Q: How can a binder suit a surface where greasy and aromatic side chains lie among charged ones? It has to cover the former without leaving the latter stripped of water and partners. Here that surface is mostly β-strand, on a MORN repeat variant from Flavobacteriaceae, and the binder is a nanobody.

Target: MSYKKALLLVLILFLIGCKSKPTNQTINKKKEGLWITESTIDRTKYKFVERYKNNIPVKTWKEFINDKLYKRETYKSDVCKVKYLHSNGKRQSKGITRLEVTTKESHWFYTGRWKFYSDEGKLIKTKNYKNGELLSEENIN

Starting nanobody: QLQLVESGGGLVQAGGSMRLSCAASRNVDHDTMGWHRQAPGKQRELVAKILLDSTEYADSVKGRFTISRDNTKNTVYLQMNSLKVEDTAVYYCAAYDLSLRSEYWGQGTQVTVSS

In silico complex, binder last:
């Protein structure tokens, strides 16, 4: 291997390292960019892929249970579109959460009409929420 | 904060059945719910857990115990059949809130299986 090829390999490795965006970073004590966290609880592996701008959830978040996609969230301002998946990857339920901010805390509430599907993709149930409270539930045959 | 309250424990003869209940203070449709137990002098162990359409059981209870839930009542159940003396323990309801990444535990209910 010529020294020119060896030098190029060293430069490529250096540039690859320098171009990597940091994960799990905090800027001015606020979460920023891509965050990846994992935990194992009772032999179940959980993985969370999140994105932040100034502590605020943004873009698409994903949660995995034993390496299978379990939940997808798409954040847009104070609204989040949520989809849960069956273990076979088909849609299990979907709905919306909305951010409510008080003087003490902020948190995301289930709101509106949530739809639930069989593992074959058939709509089987709806639930209506207001500020996290289940108001009604309807089975669909 | 999520509160969990167990009920249904007590004394039962070997070979008998018992049903434990765990009432949650909020909707738990998408939380990992489970039952753990701790026998005297032993570490707490998972008995059963349920998340969406998936259940998991400890080998020692497979075929005898069934975890289920009624999400209209925010309640999780453990049906225990063919009980053995070694099933004697304090049984705890637990929840893992995936959004907050926090575990929540009930106070426990005693199950005693007499021979």
């Amino acid at each position: 291997m010529s020294y020119k090829k060896a030098l190029l390999l060293v430069l490529i490795l250096f540039l690859i390292g320098c171009k990597s965006k940091p994960t799990n970073q905090t800027i001015n004590k606020k979460k920023e960019g891509l965050w990846i966290t994992e935990s194992t609880i009772d032999r179940t592996k959980y993985k969370f892929v999140e994105r932040y701008k100034n502590n605020i959830p943004v873009k698409t978040w994903k949660e995995f249970i034993n390496d299978k996609l379990y939940k997808r969230e798409t954040y847009k301002s104070d609204v989040c579109k949520v989809k849960y998946l069956h273990s076979n990857g088909k849609r299990q339920s979907k709905g919306i959460t909305r951010l409510e901010v008080t003087t003490k805390e902020s948190h995301w509430f289930y709101t509106g009409r949530w739809k639930f599907y069989s593992d074959e993709g058939k709509l089987i149930k709806t639930k209506n929420y207001k500020n996290g409270e289940l108001l009604s539930e309807e089975n669909i045959n | 904060q999520l509160q969990l309250v167990e009920s249904g424990g007590g004394l039962v003869q070997a070979g008998g059945s018992m049903r434990l209940s765990c009432a949650a203070s909020r909707n738990v449709d998408h939380d990992t719910m489970g039952w753990h137990r701790q026998a005297p002098g032993k570490q707490r162990e998972l008995v059963a857990k349920i998340l969406l359409d998936s259940t998991e059981y400890a080998d020692s209870v497979k075929g005898r115990f069934t975890i289920s839930r009624d999400n209209t009542k925010n309640t999780v159940y453990l049906q225990m059949n063919s009980l053995k003396v070694e099933d004697t323990a304090v049984y705890y309801c637990a929840a893992y809130d995936l959004s907050l990444r926090s575990e929540y535990w009930g106070q426990g209910t005693q199950v005693t299986v007499s021979s």

A: The structures and binding effects are all predictions rather than measurements, and may be mistaken. Each round mutates the reference, the best nanobody so far. Numbering is sequential along each chain, with no antibody scheme.

Q: What comes of L to Y at position 51 with E to L at position 103?

A: The pair comes out behind in the prediction. In the reference, L51 in CDR2 rests against target I65 and Y70, and E103 in CDR3 against target I41. The variant cannot be placed reliably, so its contacts offer no explanation.

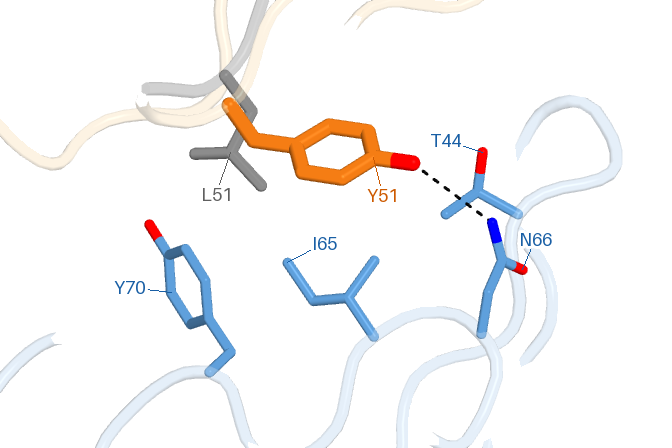
L to Y at position 51, with the old side chain gray, the new one orange, and target residues including I65 and Y70 blue. The close-ups each come from a single predicted structure, whose polar contacts are dashed; the description keeps to bonds found in a majority of the models.

Q: And D to P at position 29, H to Y at 30, S to W at 54 and E to D at 103?

A: Predicted affinity falls. In CDR1, D29 forms a salt bridge with target K127, while H30 sits among target Y84, Y110 and F116 and hydrogen-bonds to S93 and Y110. Proline removes a charge and tyrosine needs more room, but with no dependable structure, no single mutation can be blamed.

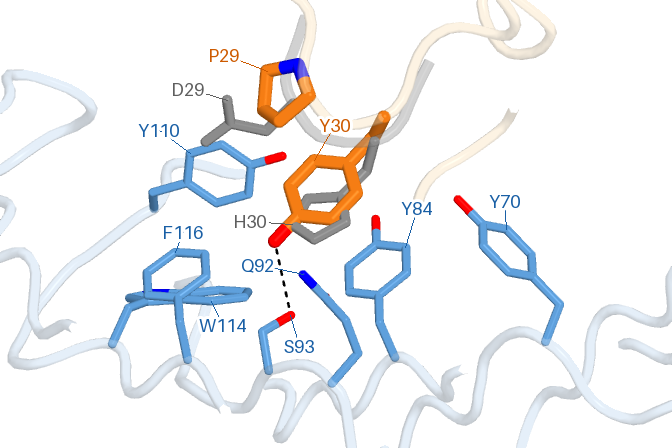
H to Y at position 30 and D to P at 29, with target Y84, Y110 and F116.

Q: What about E to R at both positions 56 and 103?

A: This is predicted to weaken binding. E56 in CDR2 only grazes target D42, R43 and T44, and E103 contacts target I41. Both charges reverse, but where the arginines settle is uncertain.

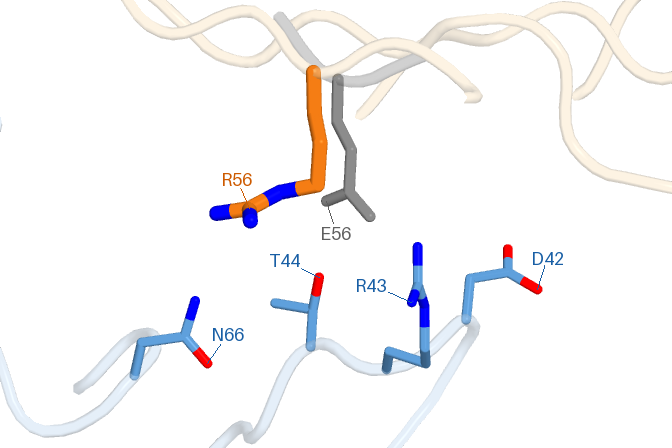
E to R at position 56, with target D42, R43 and T44.

Q: How does Y to R at position 96 fare?

A: Predicted affinity falls sharply. This CDR3 tyrosine lies against target I41 and Y46. No trustworthy arrangement emerges for arginine, whose charge probably suits that hydrophobic patch poorly.

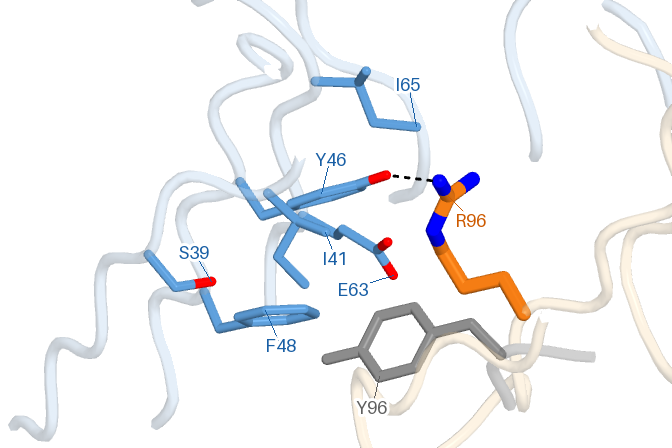
Y to R at position 96, with target I41 and Y46.

Q: And L to F at position 52?

A: It is predicted to strengthen binding, and becomes the reference. The CDR2 leucine touches target Y70 and Q92; phenylalanine keeps both and reaches Y84 and L85. The broader ring plausibly outweighs the losses nearby, where L51 leaves target I65, and D53 loses its hydrogen bond to target H86 and approaches the like-charged target D119.

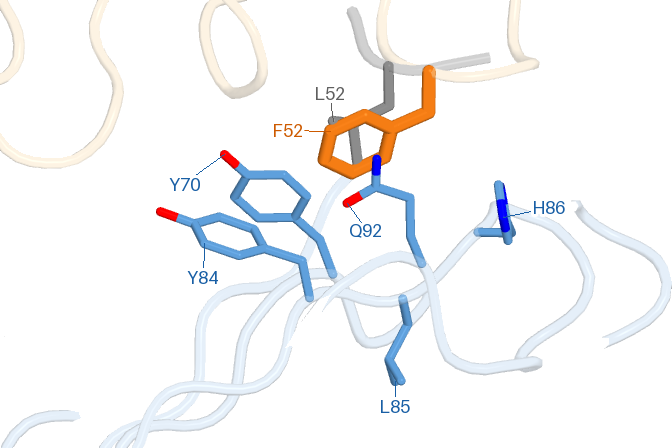
L to F at position 52, with target Y70, Y84, L85 and Q92.

Q: What follows from D to R at position 29, H to Y at 30, K to V at 49 and D to N at 53?

A: The set is predicted to be strongly deleterious, and its binding geometry is unresolved. Arginine puts a positive charge where D29 pairs with target K127, and valine cannot reproduce the hydrogen bonds from K49 in CDR2 to target T44 and the D42 backbone. Either could contribute, though neither is isolated.

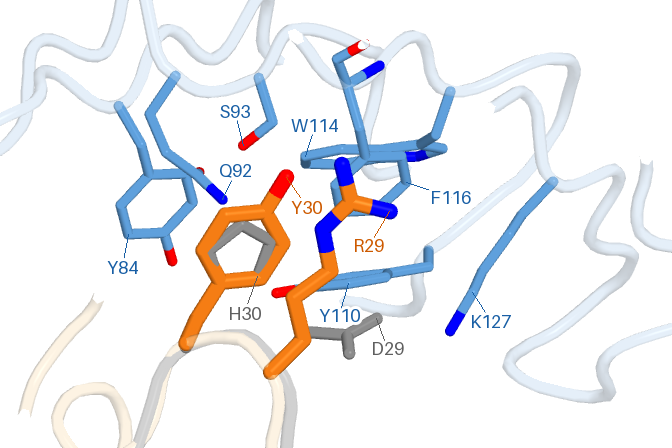
H to Y at position 30 and D to R at 29, overlaid on the reference pose, with target Y110, F116 and K127.

Q: And D to N at position 29 with S to R at 99?

A: That variant comes out far behind in the prediction. Asparagine lacks the charge for the salt bridge to target K127, and S99 in CDR3 hydrogen-bonds to target K71, which might repel arginine. Without a reliable complex, both explanations are tentative.

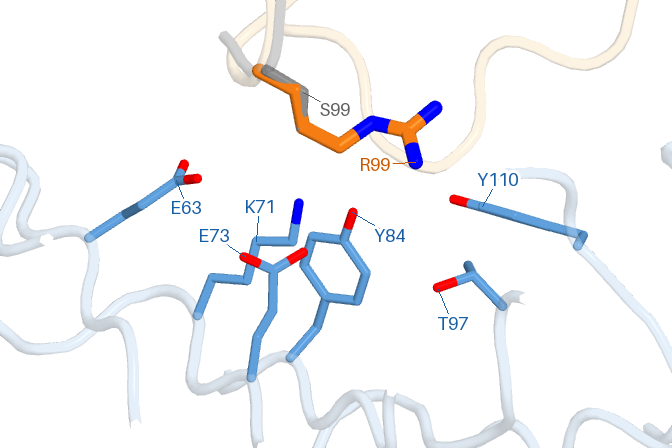
S to R at position 99, overlaid on the reference pose, with target K71 and E73.

Q: What does H to F at position 30 do alone?

A: It is predicted to weaken binding. Phenylalanine retains contact with target Y84, Y110, W114 and F116 and adds Y129, but the hydrogen bonds to target S93 and Y110 disappear, as does a backbone one to Y70. The extra aromatic contact apparently does not repay them.

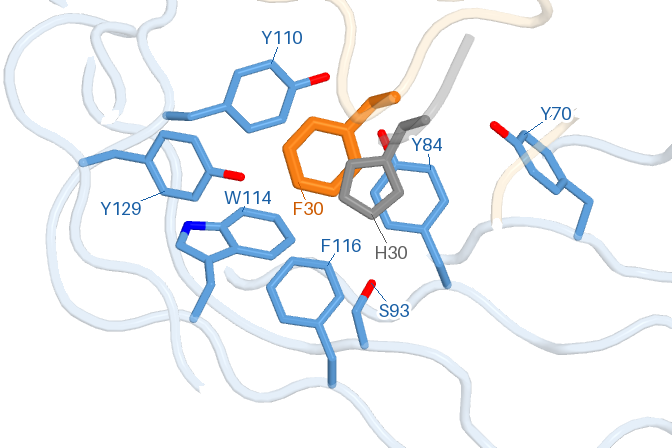
H to F at position 30, with target Y84, S93, Y110 and Y129.

Q: How about L to Y at position 51, D to R at 53, L to Y at 98 and R to Q at 101?

A: Predicted affinity falls steeply, and the variant has no convincing placement. In CDR3, L98 nestles among target Y46, F48, I65 and Y70, and R101 pairs with target E50. Crowding by tyrosine and the lost charge are possible causes, but the CDR2 mutations may matter too.

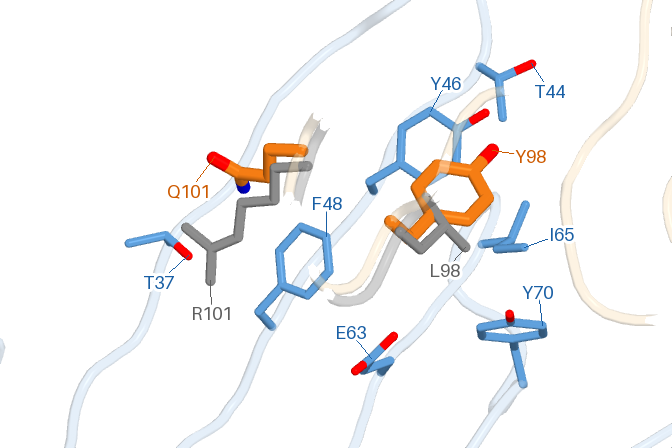
L to Y at position 98 and R to Q at 101, overlaid on the reference pose, with target Y46, F48, I65 and Y70.

Q: And D to T at position 53 with E to R at 103?

A: Together they are predicted to be beneficial, and both enter the reference. Threonine only brushes target H86 and D119, removing the acid beside D119, while R103 gains a salt bridge to target D42. Better charge matching is the likely reason, although the credit cannot be divided. R103 also appears in the earlier losing pair with R56, so its company seems to matter.

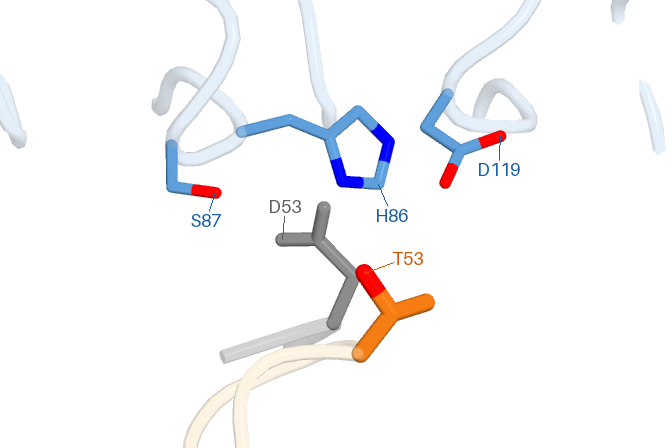
D to T at position 53, with target H86, S87 and D119.

Q: What of H to F at position 30 with Y to F at 96?

A: This comes out behind in the prediction. F96 preserves the contacts with target I41 and Y46, whereas F30 gives up hydrogen bonds to target Y70, Q92, S93 and Y110. That echoes F30 alone, though a cost at 96 cannot be excluded.

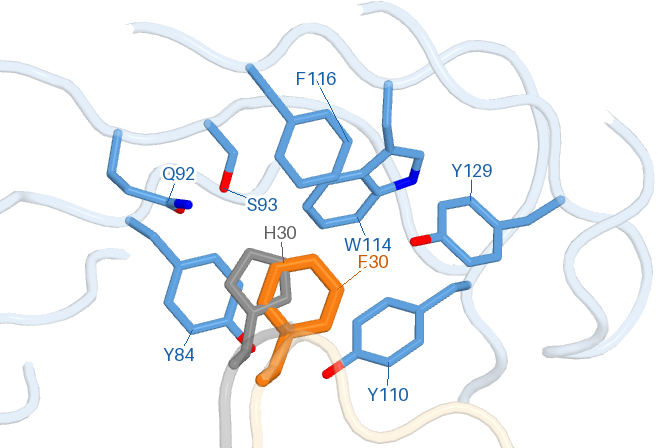
H to F at position 30, with target Q92, S93 and Y110.

Q: And R to Y at position 101?

A: It is predicted to weaken binding greatly. R101 lies along target F48, hydrogen-bonds to T37 and forms a salt bridge with E50. Tyrosine's placement is unclear, but a neutral ring cannot supply that ion pair.

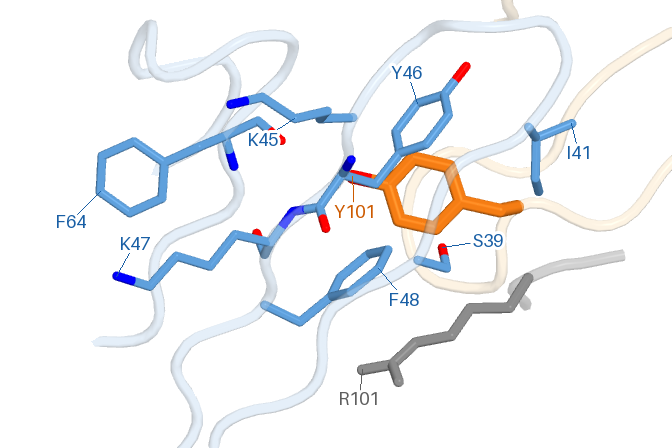
R to Y at position 101, overlaid on the reference pose, with target Y46 and F48.

Q: What happens with H to F at position 30, S to D at 54, E to D at 56 and S to L at 99?

A: Predicted affinity rises, and all four are carried forward. L99 trades serine's hydrogen bond to target K71 for contact with T97, W108, F109 and Y110. D56 gains a salt bridge to target R43, and D54 keeps a hydrogen bond to target S87. F30 again reaches target Y129 and loses histidine's hydrogen bonds. Since it loses alone, its companions may be compensating.

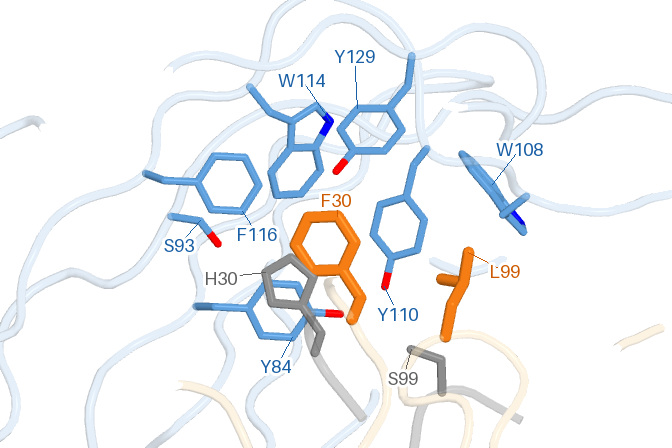
H to F at position 30 and S to L at 99, with target W108, Y110 and Y129.

Q: How does R to S at position 101 turn out?

A: It is predicted to be highly deleterious. R101 now pairs with target E50 and E63 while resting on F48. The variant yields no credible complex, but serine is short and neutral, which again suggests that the charge matters.

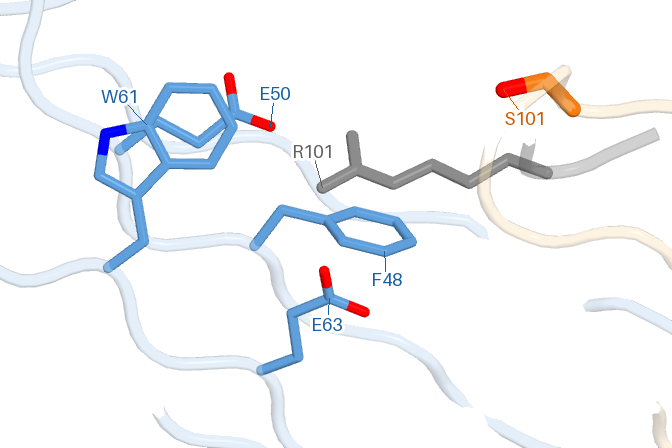
R to S at position 101, overlaid on the reference pose, with target F48, E50 and E63.

Q: And N to S at position 27 with F to M at 30?

A: The pair comes out far behind in the prediction. In CDR1, S27 swaps asparagine's contact with target L134 for a hydrogen bond to K127. M30 stays among the target's aromatics but misses Y129, and binder K49 loses its bond to the target D42 backbone. A flexible chain may fill this pocket less well than a ring, though neither mutation is isolated.

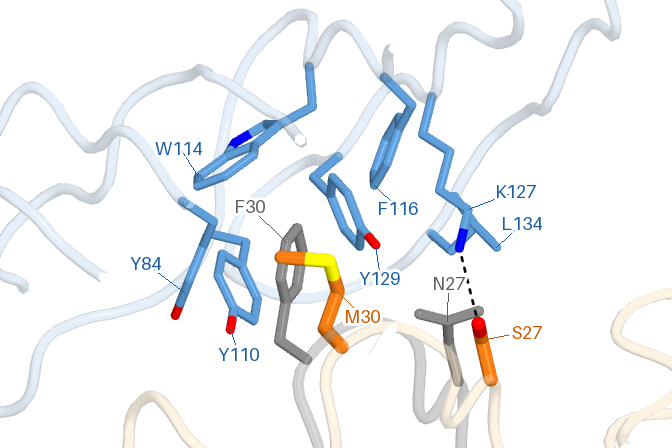
F to M at position 30 and N to S at 27, with target K127, Y129 and L134.

Q: Which design is best overall?

A: The one carrying F30, F52, T53, D54, D56, L99 and R103, which comes out far ahead of the start in the prediction, with a confidently modelled interface.

Its sequence: QLQLVESGGGLVQAGGSMRLSCAASRNVDFDTMGWHRQAPGKQRELVAKILFTDTDYADSVKGRFTISRDNTKNTVYLQMNSLKVEDTAVYYCAAYDLLLRSRYWGQGTQVTVSS

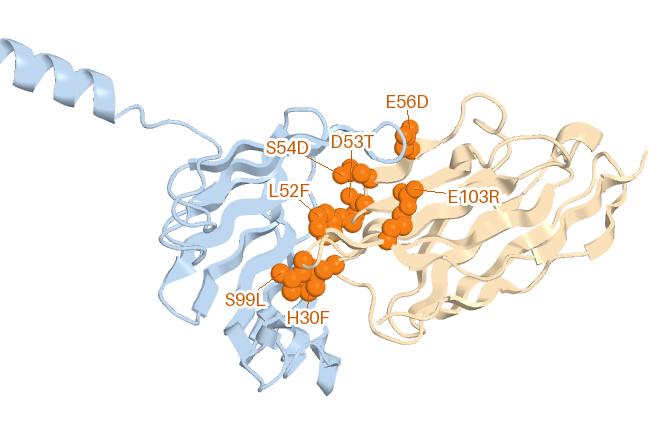
The whole final complex, with the target pale blue, the binder pale orange and side chains that differ from the start as orange spheres.

Q: What does this target want from a binder?

A: The predictions favor hydrophobic contact with the strands, bordered by matched charges. They favor binder rings at 52, against target Y84 and Q92, at 96, against target I41 and Y46, and at 30, in the aromatic pocket around target Y110 and F116. There histidine beats phenylalanine in isolation, although the best design carries phenylalanine. Its leucines at 98 and 99 extend the hydrophobic cover.

Among charges, the clearest predicted preference is binder R101 facing target E50 and E63. Supported only by combined mutations are D29 facing target K127, D56 facing target R43, K49 and R103 facing target D42, and a neutral residue at 53 near target D119. The predictions argue against neutralizing 101, putting arginine at 96, or giving up hydrogen bonds at 30 without gains elsewhere.